Editing a nanobody against a bird PLAT domain protein

The target, a PLAT domain-containing protein from Neognathae: MPTAARSFLVTLYTGSRWNAGTKVEVFLQLIGQHGRSKFRCLWHQPSPAFQRGSIDCFLITTTRKLGDIRSFRVRLNNDGKSPTWFLSRAEVEDISTRKAWFFLCRKWLFLDENIEAAFKIFLPPLGYT

The starting nanobody (VHH): QVQLQESGGGLVQAGGSLRLSCAVSGSSVSSYNMGWYRQAPGKQREFVASIYTQGVTAYRDSVKGRFTISRDNAKNTVYLQMNSLKPEDTAVYYCNAWPGLGSDGRRGPDYWGQGTQVTVSS

The two are predicted to dock like this:
Amino acid sequence: MPTAARSFLVTLYTGSRWNAGTKVEVFLQLIGQHGRSKFRCLWHQPSPAFQRGSIDCFLITTTRKLGDIRSFRVRLNNDGKSPTWFLSRAEVEDISTRKAWFFLCRKWLFLDENIEAAFKIFLPPLGYT
Amino acid sequence: QVQLQESGGGLVQAGGSLRLSCAVSGSSVSSYNMGWYRQAPGKQREFVASIYTQGVTAYRDSVKGRFTISRDNAKNTVYLQMNSLKPEDTAVYYCNAWPGLGSDGRRGPDYWGQGTQVTVSS
């Protein structure tokens, strides 16, 4: 049953401050109550990710053993020029359950950072029209 | 006030195809994450497919490769193309729209359609 992997939508909001973006590779690991994902390099085309003021979404698939998300870890590839990235906020959503976590970062990230969830968002109620 | 109306369900033999539509009124489809869920009698509603405002799509493992979700902003409609249908796909299929989080972490309400029946005979 290895196909029971869970998928998470990770949305990362780069701030609009001067030089907030980054051109180096960004790696992200989800850290849950019961486990953590592998690091995944975050990139997309045709436009580069993590430009100043950008909103970037990534689908990260992992095993079902993470549980509730507690934090994520970010590593920036070190190009020898002290790379930084101003992350304004982030969201992580478990696609199957729509359980989500909000991350109020508002700081410059350097090389290797752990960002804790600010709070869990309630699952939306089942609605009928 | 957002309203969702599903269509395109019906009876089909195993191996066949159906295309479900979800027409959105009262707002632009591009403002919402959109998804398809299904519910068979006596079972919990389960995720089938989603398409997010940024264009990312996701699928339940058992439908990956057979189903395709897409969005047509000009027609304000989301589609679920269902190929190679199996009896296990028999269910009521529901369209769902939900907004992303605001800058304060608040989420607006979800909207659901009334559902369309898909029946796959062997």

The site lay mostly on the target's strands, where a hydrophobic patch of L9, I55, C57, L59 and loop residue I95 adjoined the charged R89, E91, E93 and R98. The nanobody's CDR2 covered much of the patch, while its CDR3 and framework Y37 met charged residues. Positions are numbered sequentially along each chain, without an antibody numbering scheme.

All structures and effects on binding were computed, and none was measured. Each design added one nanobody edit to the working design, the best one up to that point, and was compared with it.

S50A, in CDR2, ranked worse. The serine had only grazed target I95, yet with alanine the complex could not be modelled reliably. So light a contact does not explain the loss, though the hydroxyl may have supported the nanobody's own structure.

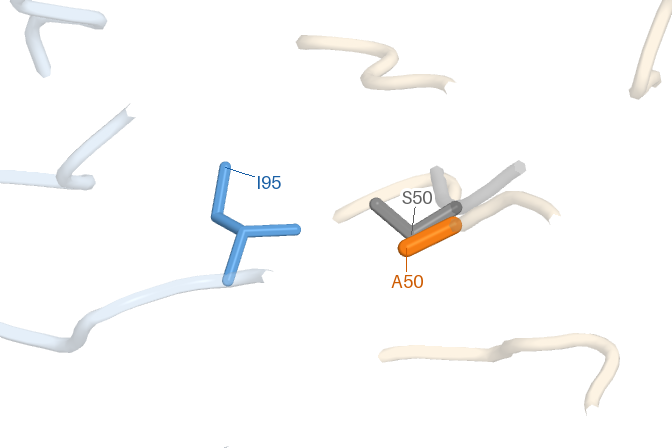
S50A beside target I95, with the old side chain gray, the new one orange and target residues blue. Here and below, any dashes link polar atoms that lie close in one sampled model; the text counts only contacts that most of the models share.

N96R, in CDR3, was predicted to impair binding severely. The asparagine had hydrogen-bonded to target R98, and the variant had no dependable binding mode. Arginine is longer and cannot accept that hydrogen bond, and it would also bring like charges together.

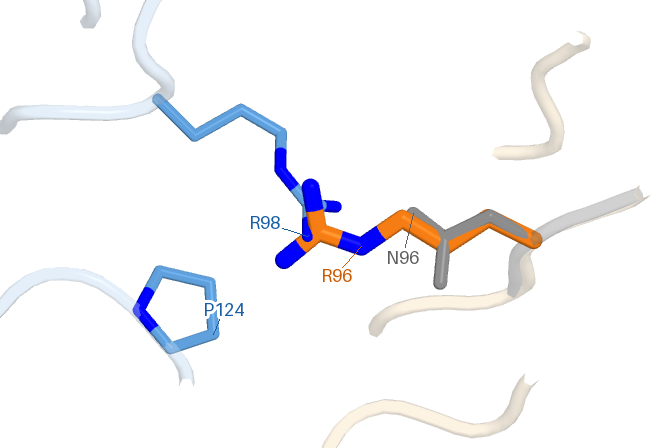
N96R laid onto the earlier pose, with target R98 and P124.

Q54Y, in CDR2, was expected to give a weaker binder. The glutamine had rested against target C57, whereas the tyrosine variant could not be placed with confidence. A rigid ring may have fitted there less easily than a flexible amide side chain.

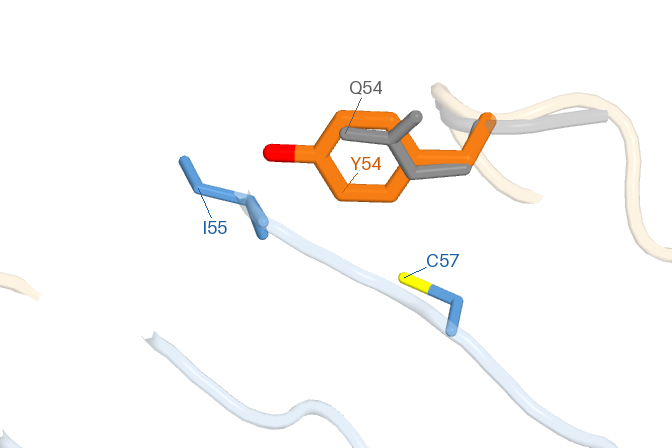
Q54Y with target I55 and C57.

G100R, in CDR3, ranked better and was kept in the working design. Glycine had made no lasting contact, and arginine just reached target Y13 and I55. Its long side chain may have covered a little more of the site's edge, although contacts this faint leave the reason uncertain.

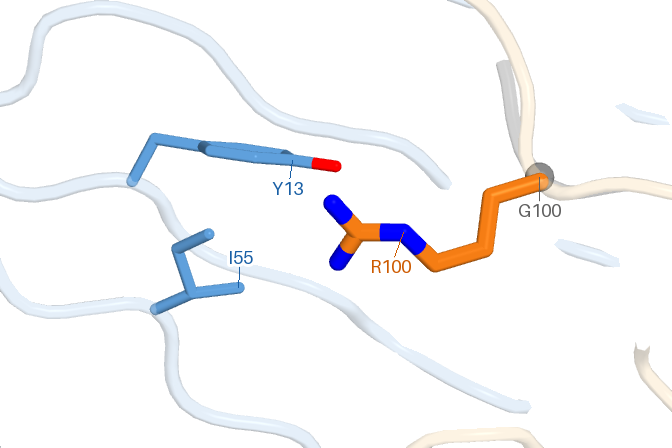
G100R with target Y13 and I55.

N96Q ranked far worse. In place of the asparagine's hydrogen bond to target R98, there was again no trustworthy model of the complex. Glutamine keeps the neutral amide and adds only a methylene group, so charge alone could not account for both results at this position. Side-chain length probably mattered.

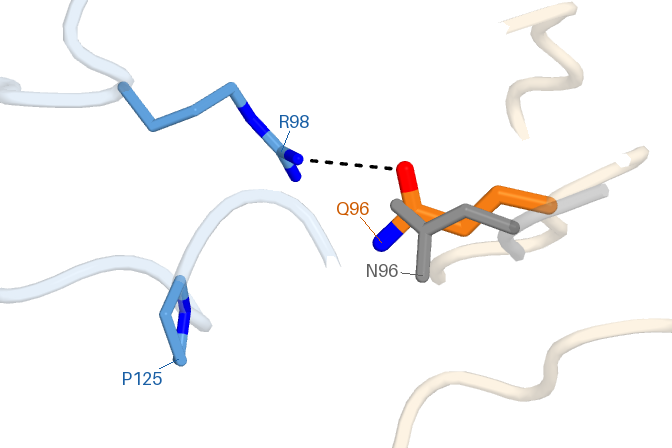
N96Q with target R98 and P125.

S103P, in CDR3, was predicted to improve binding and joined G100R in the working design. Serine and proline both merely brushed target R89 and F102, so the contacts did not explain the gain. Proline restricts the backbone and may have steadied this glycine-rich loop in a suitable shape.

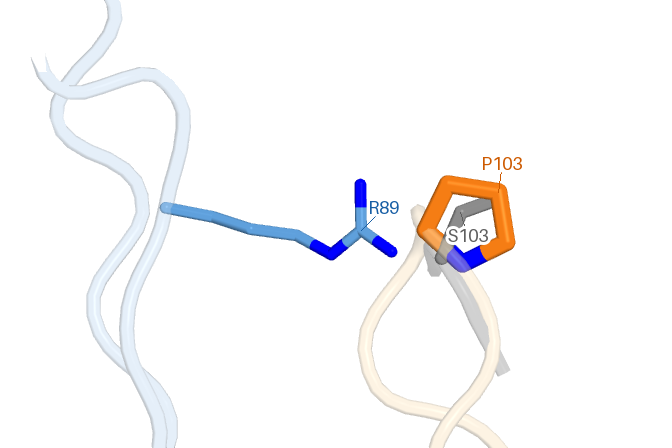
S103P with target R89.

T53L, in CDR2, made predicted binding much stronger and was carried forward with G100R and S103P. Threonine had no persistent contact, but leucine lay against target I55 and C57, a natural match for its nonpolar side chain.

The neighboring nanobody residues adjusted too. Y52 gained packing against target C57, and Q54 met target H44 and hydrogen-bonded to the backbone of target I55. Meanwhile, Y52 let go of target E93, including its hydrogen bond, and framework F47 left target S96. The loop seemed to have settled more fully onto the hydrophobic patch.

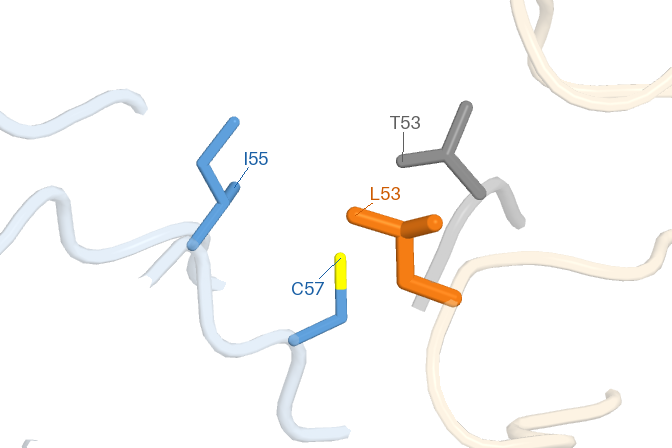
T53L with target I55 and C57, the old binder laid onto the new pose.

L53R ranked far worse. Arginine still lay against target I55 and C57, but it put a charge on a nonpolar surface. Nanobody Y52 lost target C57, L101 lost its backbone hydrogen bond to target E91, and P103 lost the packing it had by then made with target R89. A salt bridge from nanobody R107 to target E93 evidently did not compensate.

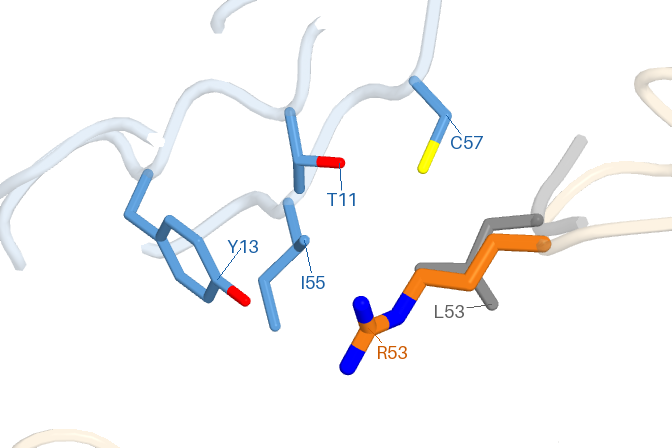
L53R with target T11, Y13, I55 and C57.

L53M was expected to yield a weaker binder, though the drop was smaller than with arginine. Methionine preserved the contacts with target I55 and C57, but nanobody Y52 no longer packed against that cysteine. Hydrophobicity alone thus seemed insufficient, and leucine's compact, branched shape may have seated the loop better.

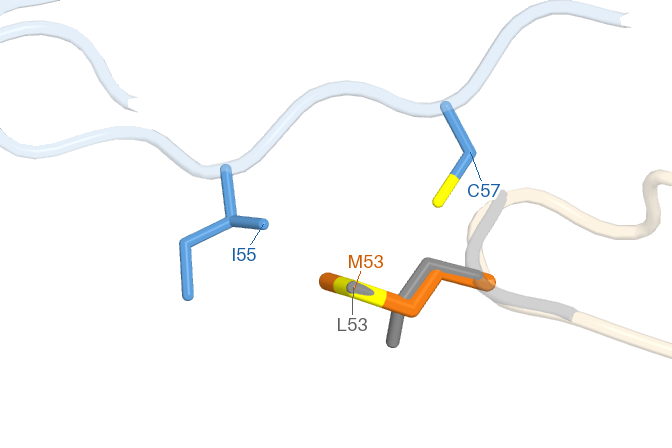
L53M with target I55 and C57.

L53W was predicted to be highly damaging. Unlike leucine, tryptophan found no stable contact with the target. Nanobody Y52 moved from target C57 back to E93, and nanobody Q54 gave up target H44 and the I55 backbone for packing against C57. CDR2 had largely reverted to its starting contacts, suggesting that the indole was too large for leucine's place.

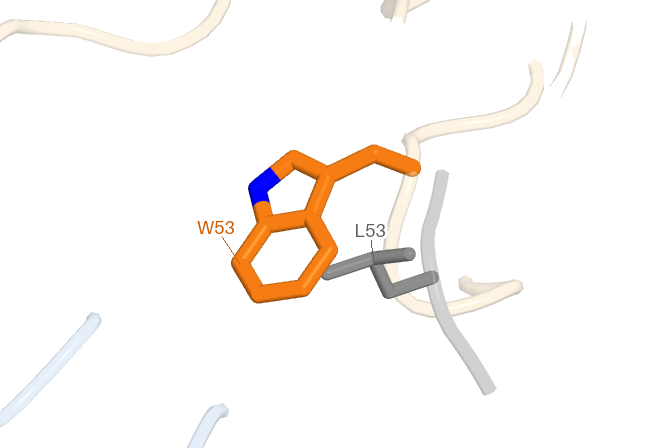
L53W, with the old binder laid onto the new pose and no target residue near enough to draw.

G105R, in CDR3, left predicted binding much weaker. Glycine had scarcely touched target F102, whereas arginine packed against target F102 and F119, and nanobody R107 formed a salt bridge with target E93. These added contacts do not explain the result. The loop may have needed a backbone conformation that glycine adopts more readily.

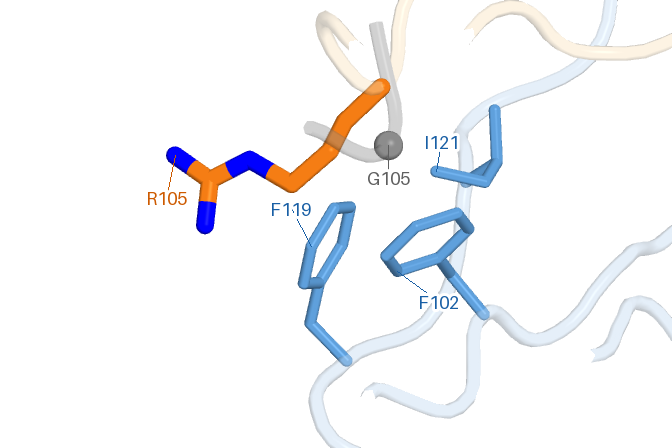
G105R with target F102, F119 and I121.

P103L ranked worse. Leucine packed against target R89 as proline had, while nanobody V56 gained contact with target L59 and nanobody A58 with target I95. Since both serine and leucine ranked below proline, its advantage probably came from constraining the backbone.

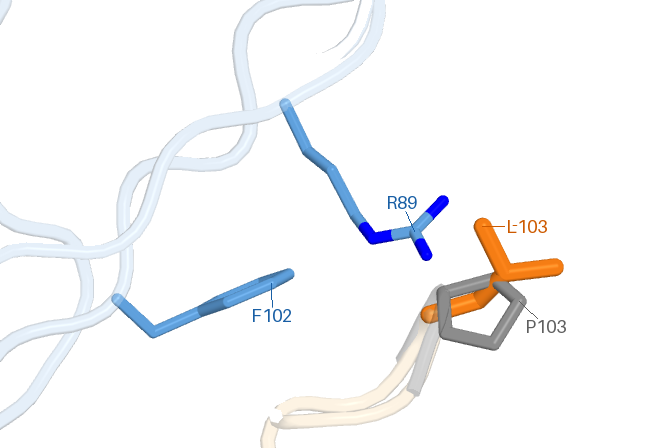
P103L with target R89 and F102.

G102T, in CDR3, was predicted to impair binding greatly. Glycine had lightly touched target R89 and F102, and threonine grazed only the latter. The larger changes were in CDR2, where L53 lost target I55 and C57 and Y52 traded target C57 for a hydrogen bond to E93. Nanobody Q54 gained target C57 and framework R45 gained target G127. A branched residue in this loop may have shifted the whole nanobody.

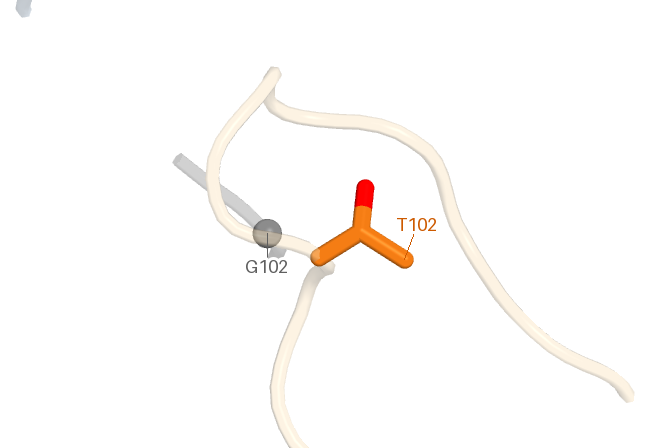
G102T, with no target residue near enough to draw.

L53F ranked far worse. Like tryptophan, phenylalanine failed to keep leucine's hold on target I55 and C57. Nanobody Y52 again exchanged target C57 for E93, while nanobody Q54 packed against target C57 but lost H44 and a hydrogen bond to the C57 backbone. Both aromatic results pointed to a space better suited to an aliphatic side chain.

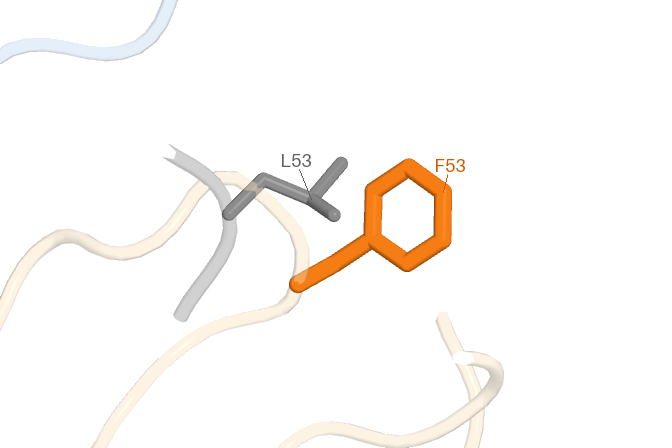
L53F, with the old binder laid onto the new pose and no target residue close enough to show.

S50I was expected to produce a much weaker binder. Isoleucine packed against target I95, which serine had only skimmed. Nanobody Y37, R45 and Q54 also gained packing, against target R98, G127 and C57 respectively. However, nanobody L53 came away from target I55 and C57, and Y52 from that same cysteine. The added bulk may have propped CDR2 off the patch, and the missing hydroxyl could have mattered here as with alanine.

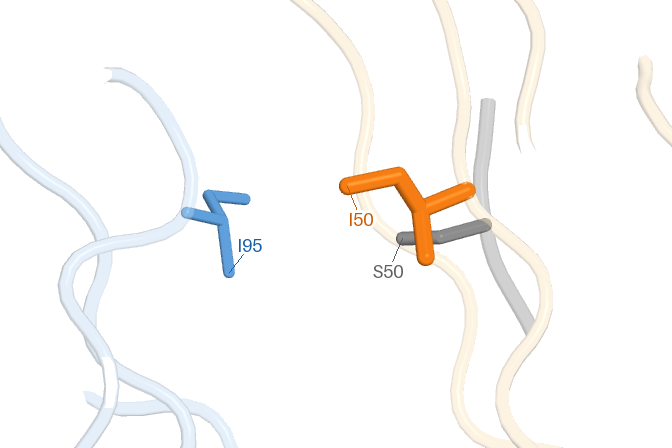
S50I with target I95.

Y52R, in CDR2, was predicted to be severely damaging. Tyrosine had spanned target L9, C57 and I95, and with arginine no convincing complex emerged. Despite the target's nearby glutamates, a flexible, charged side chain was probably a poor substitute for a ring on this nonpolar surface.

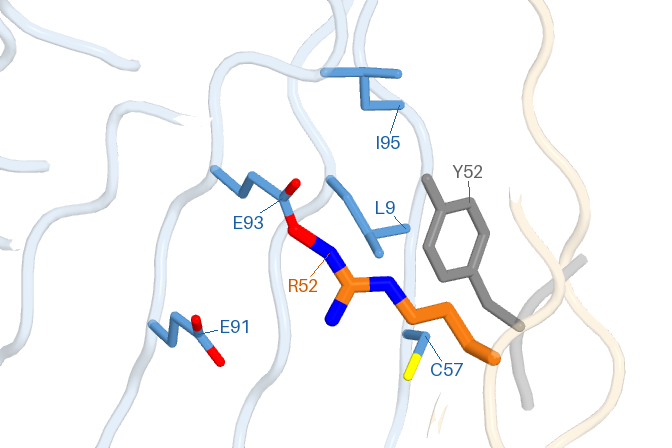
Y52R with target L9, C57, E91, E93 and I95.

V56F, in CDR2, ranked far worse. Valine had sat against target C57, and the position of the phenylalanine variant on the target was uncertain. Both side chains are hydrophobic, so the likelier problem was too little room for the ring.

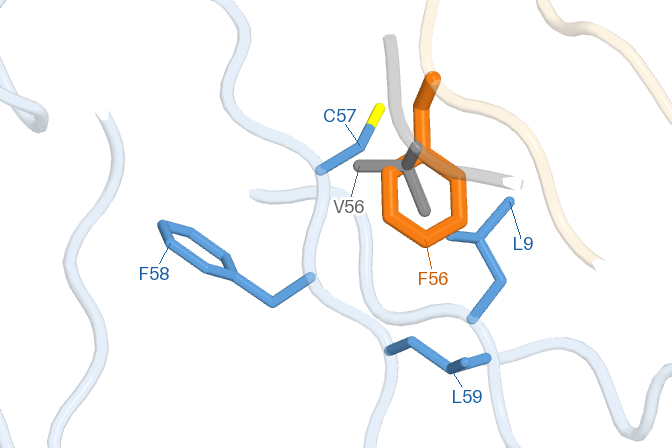
V56F with target L9, C57, F58 and L59.

Y52I made predicted binding far weaker. Tyrosine's packing against target L9, C57 and I95 gave way to a complex that could not be reliably modelled. With both a charged and an aliphatic replacement ranking poorly, the position appeared to need the breadth of an aromatic ring.

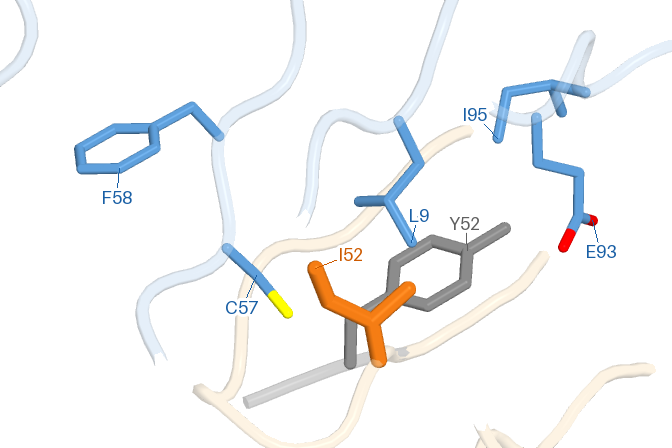
Y52I laid onto the earlier pose, with target L9, C57, F58, E93 and I95.

The best design was T53L+G100R+S103P, which ranked far better than the start and had a confidently predicted interface: QVQLQESGGGLVQAGGSLRLSCAVSGSSVSSYNMGWYRQAPGKQREFVASIYLQGVTAYRDSVKGRFTISRDNAKNTVYLQMNSLKPEDTAVYYCNAWPRLGPDGRRGPDYWGQGTQVTVSS

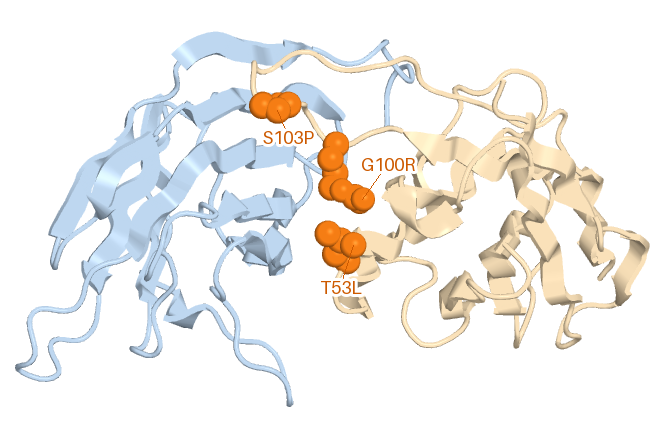
The final complex, with the target pale blue, the nanobody pale orange and the side chains that differ from the start as orange spheres.

Against this target, the predictions favored a CDR2 fitted closely to the hydrophobic patch. This meant tyrosine at nanobody position 52 across target L9, C57 and I95, and leucine at 53 against target I55 and C57. Beside them, the preferred residues were serine at 50, a compact valine at 56, and glutamine at 54, which hydrogen-bonded to the target backbone.

On the charged side, the predictions favored the short amide of nanobody N96, which engaged target R98 together with Y37, W98 and D110. Nanobody W98 also hydrogen-bonded to target E93, and the L101 backbone to target E91, although only N96 among these residues was varied. CDR3 ranked best with arginine at 100, proline at 103 against target R89, and glycines at 102 and 105.

The changes to avoid were charge at nanobody positions 52 and 53, aromatic rings at 53, 54 and 56, longer side chains at 96, and added bulk at 50, 102 and 105. New contacts elsewhere did not rescue predicted binding in any design that pulled L53 off the patch.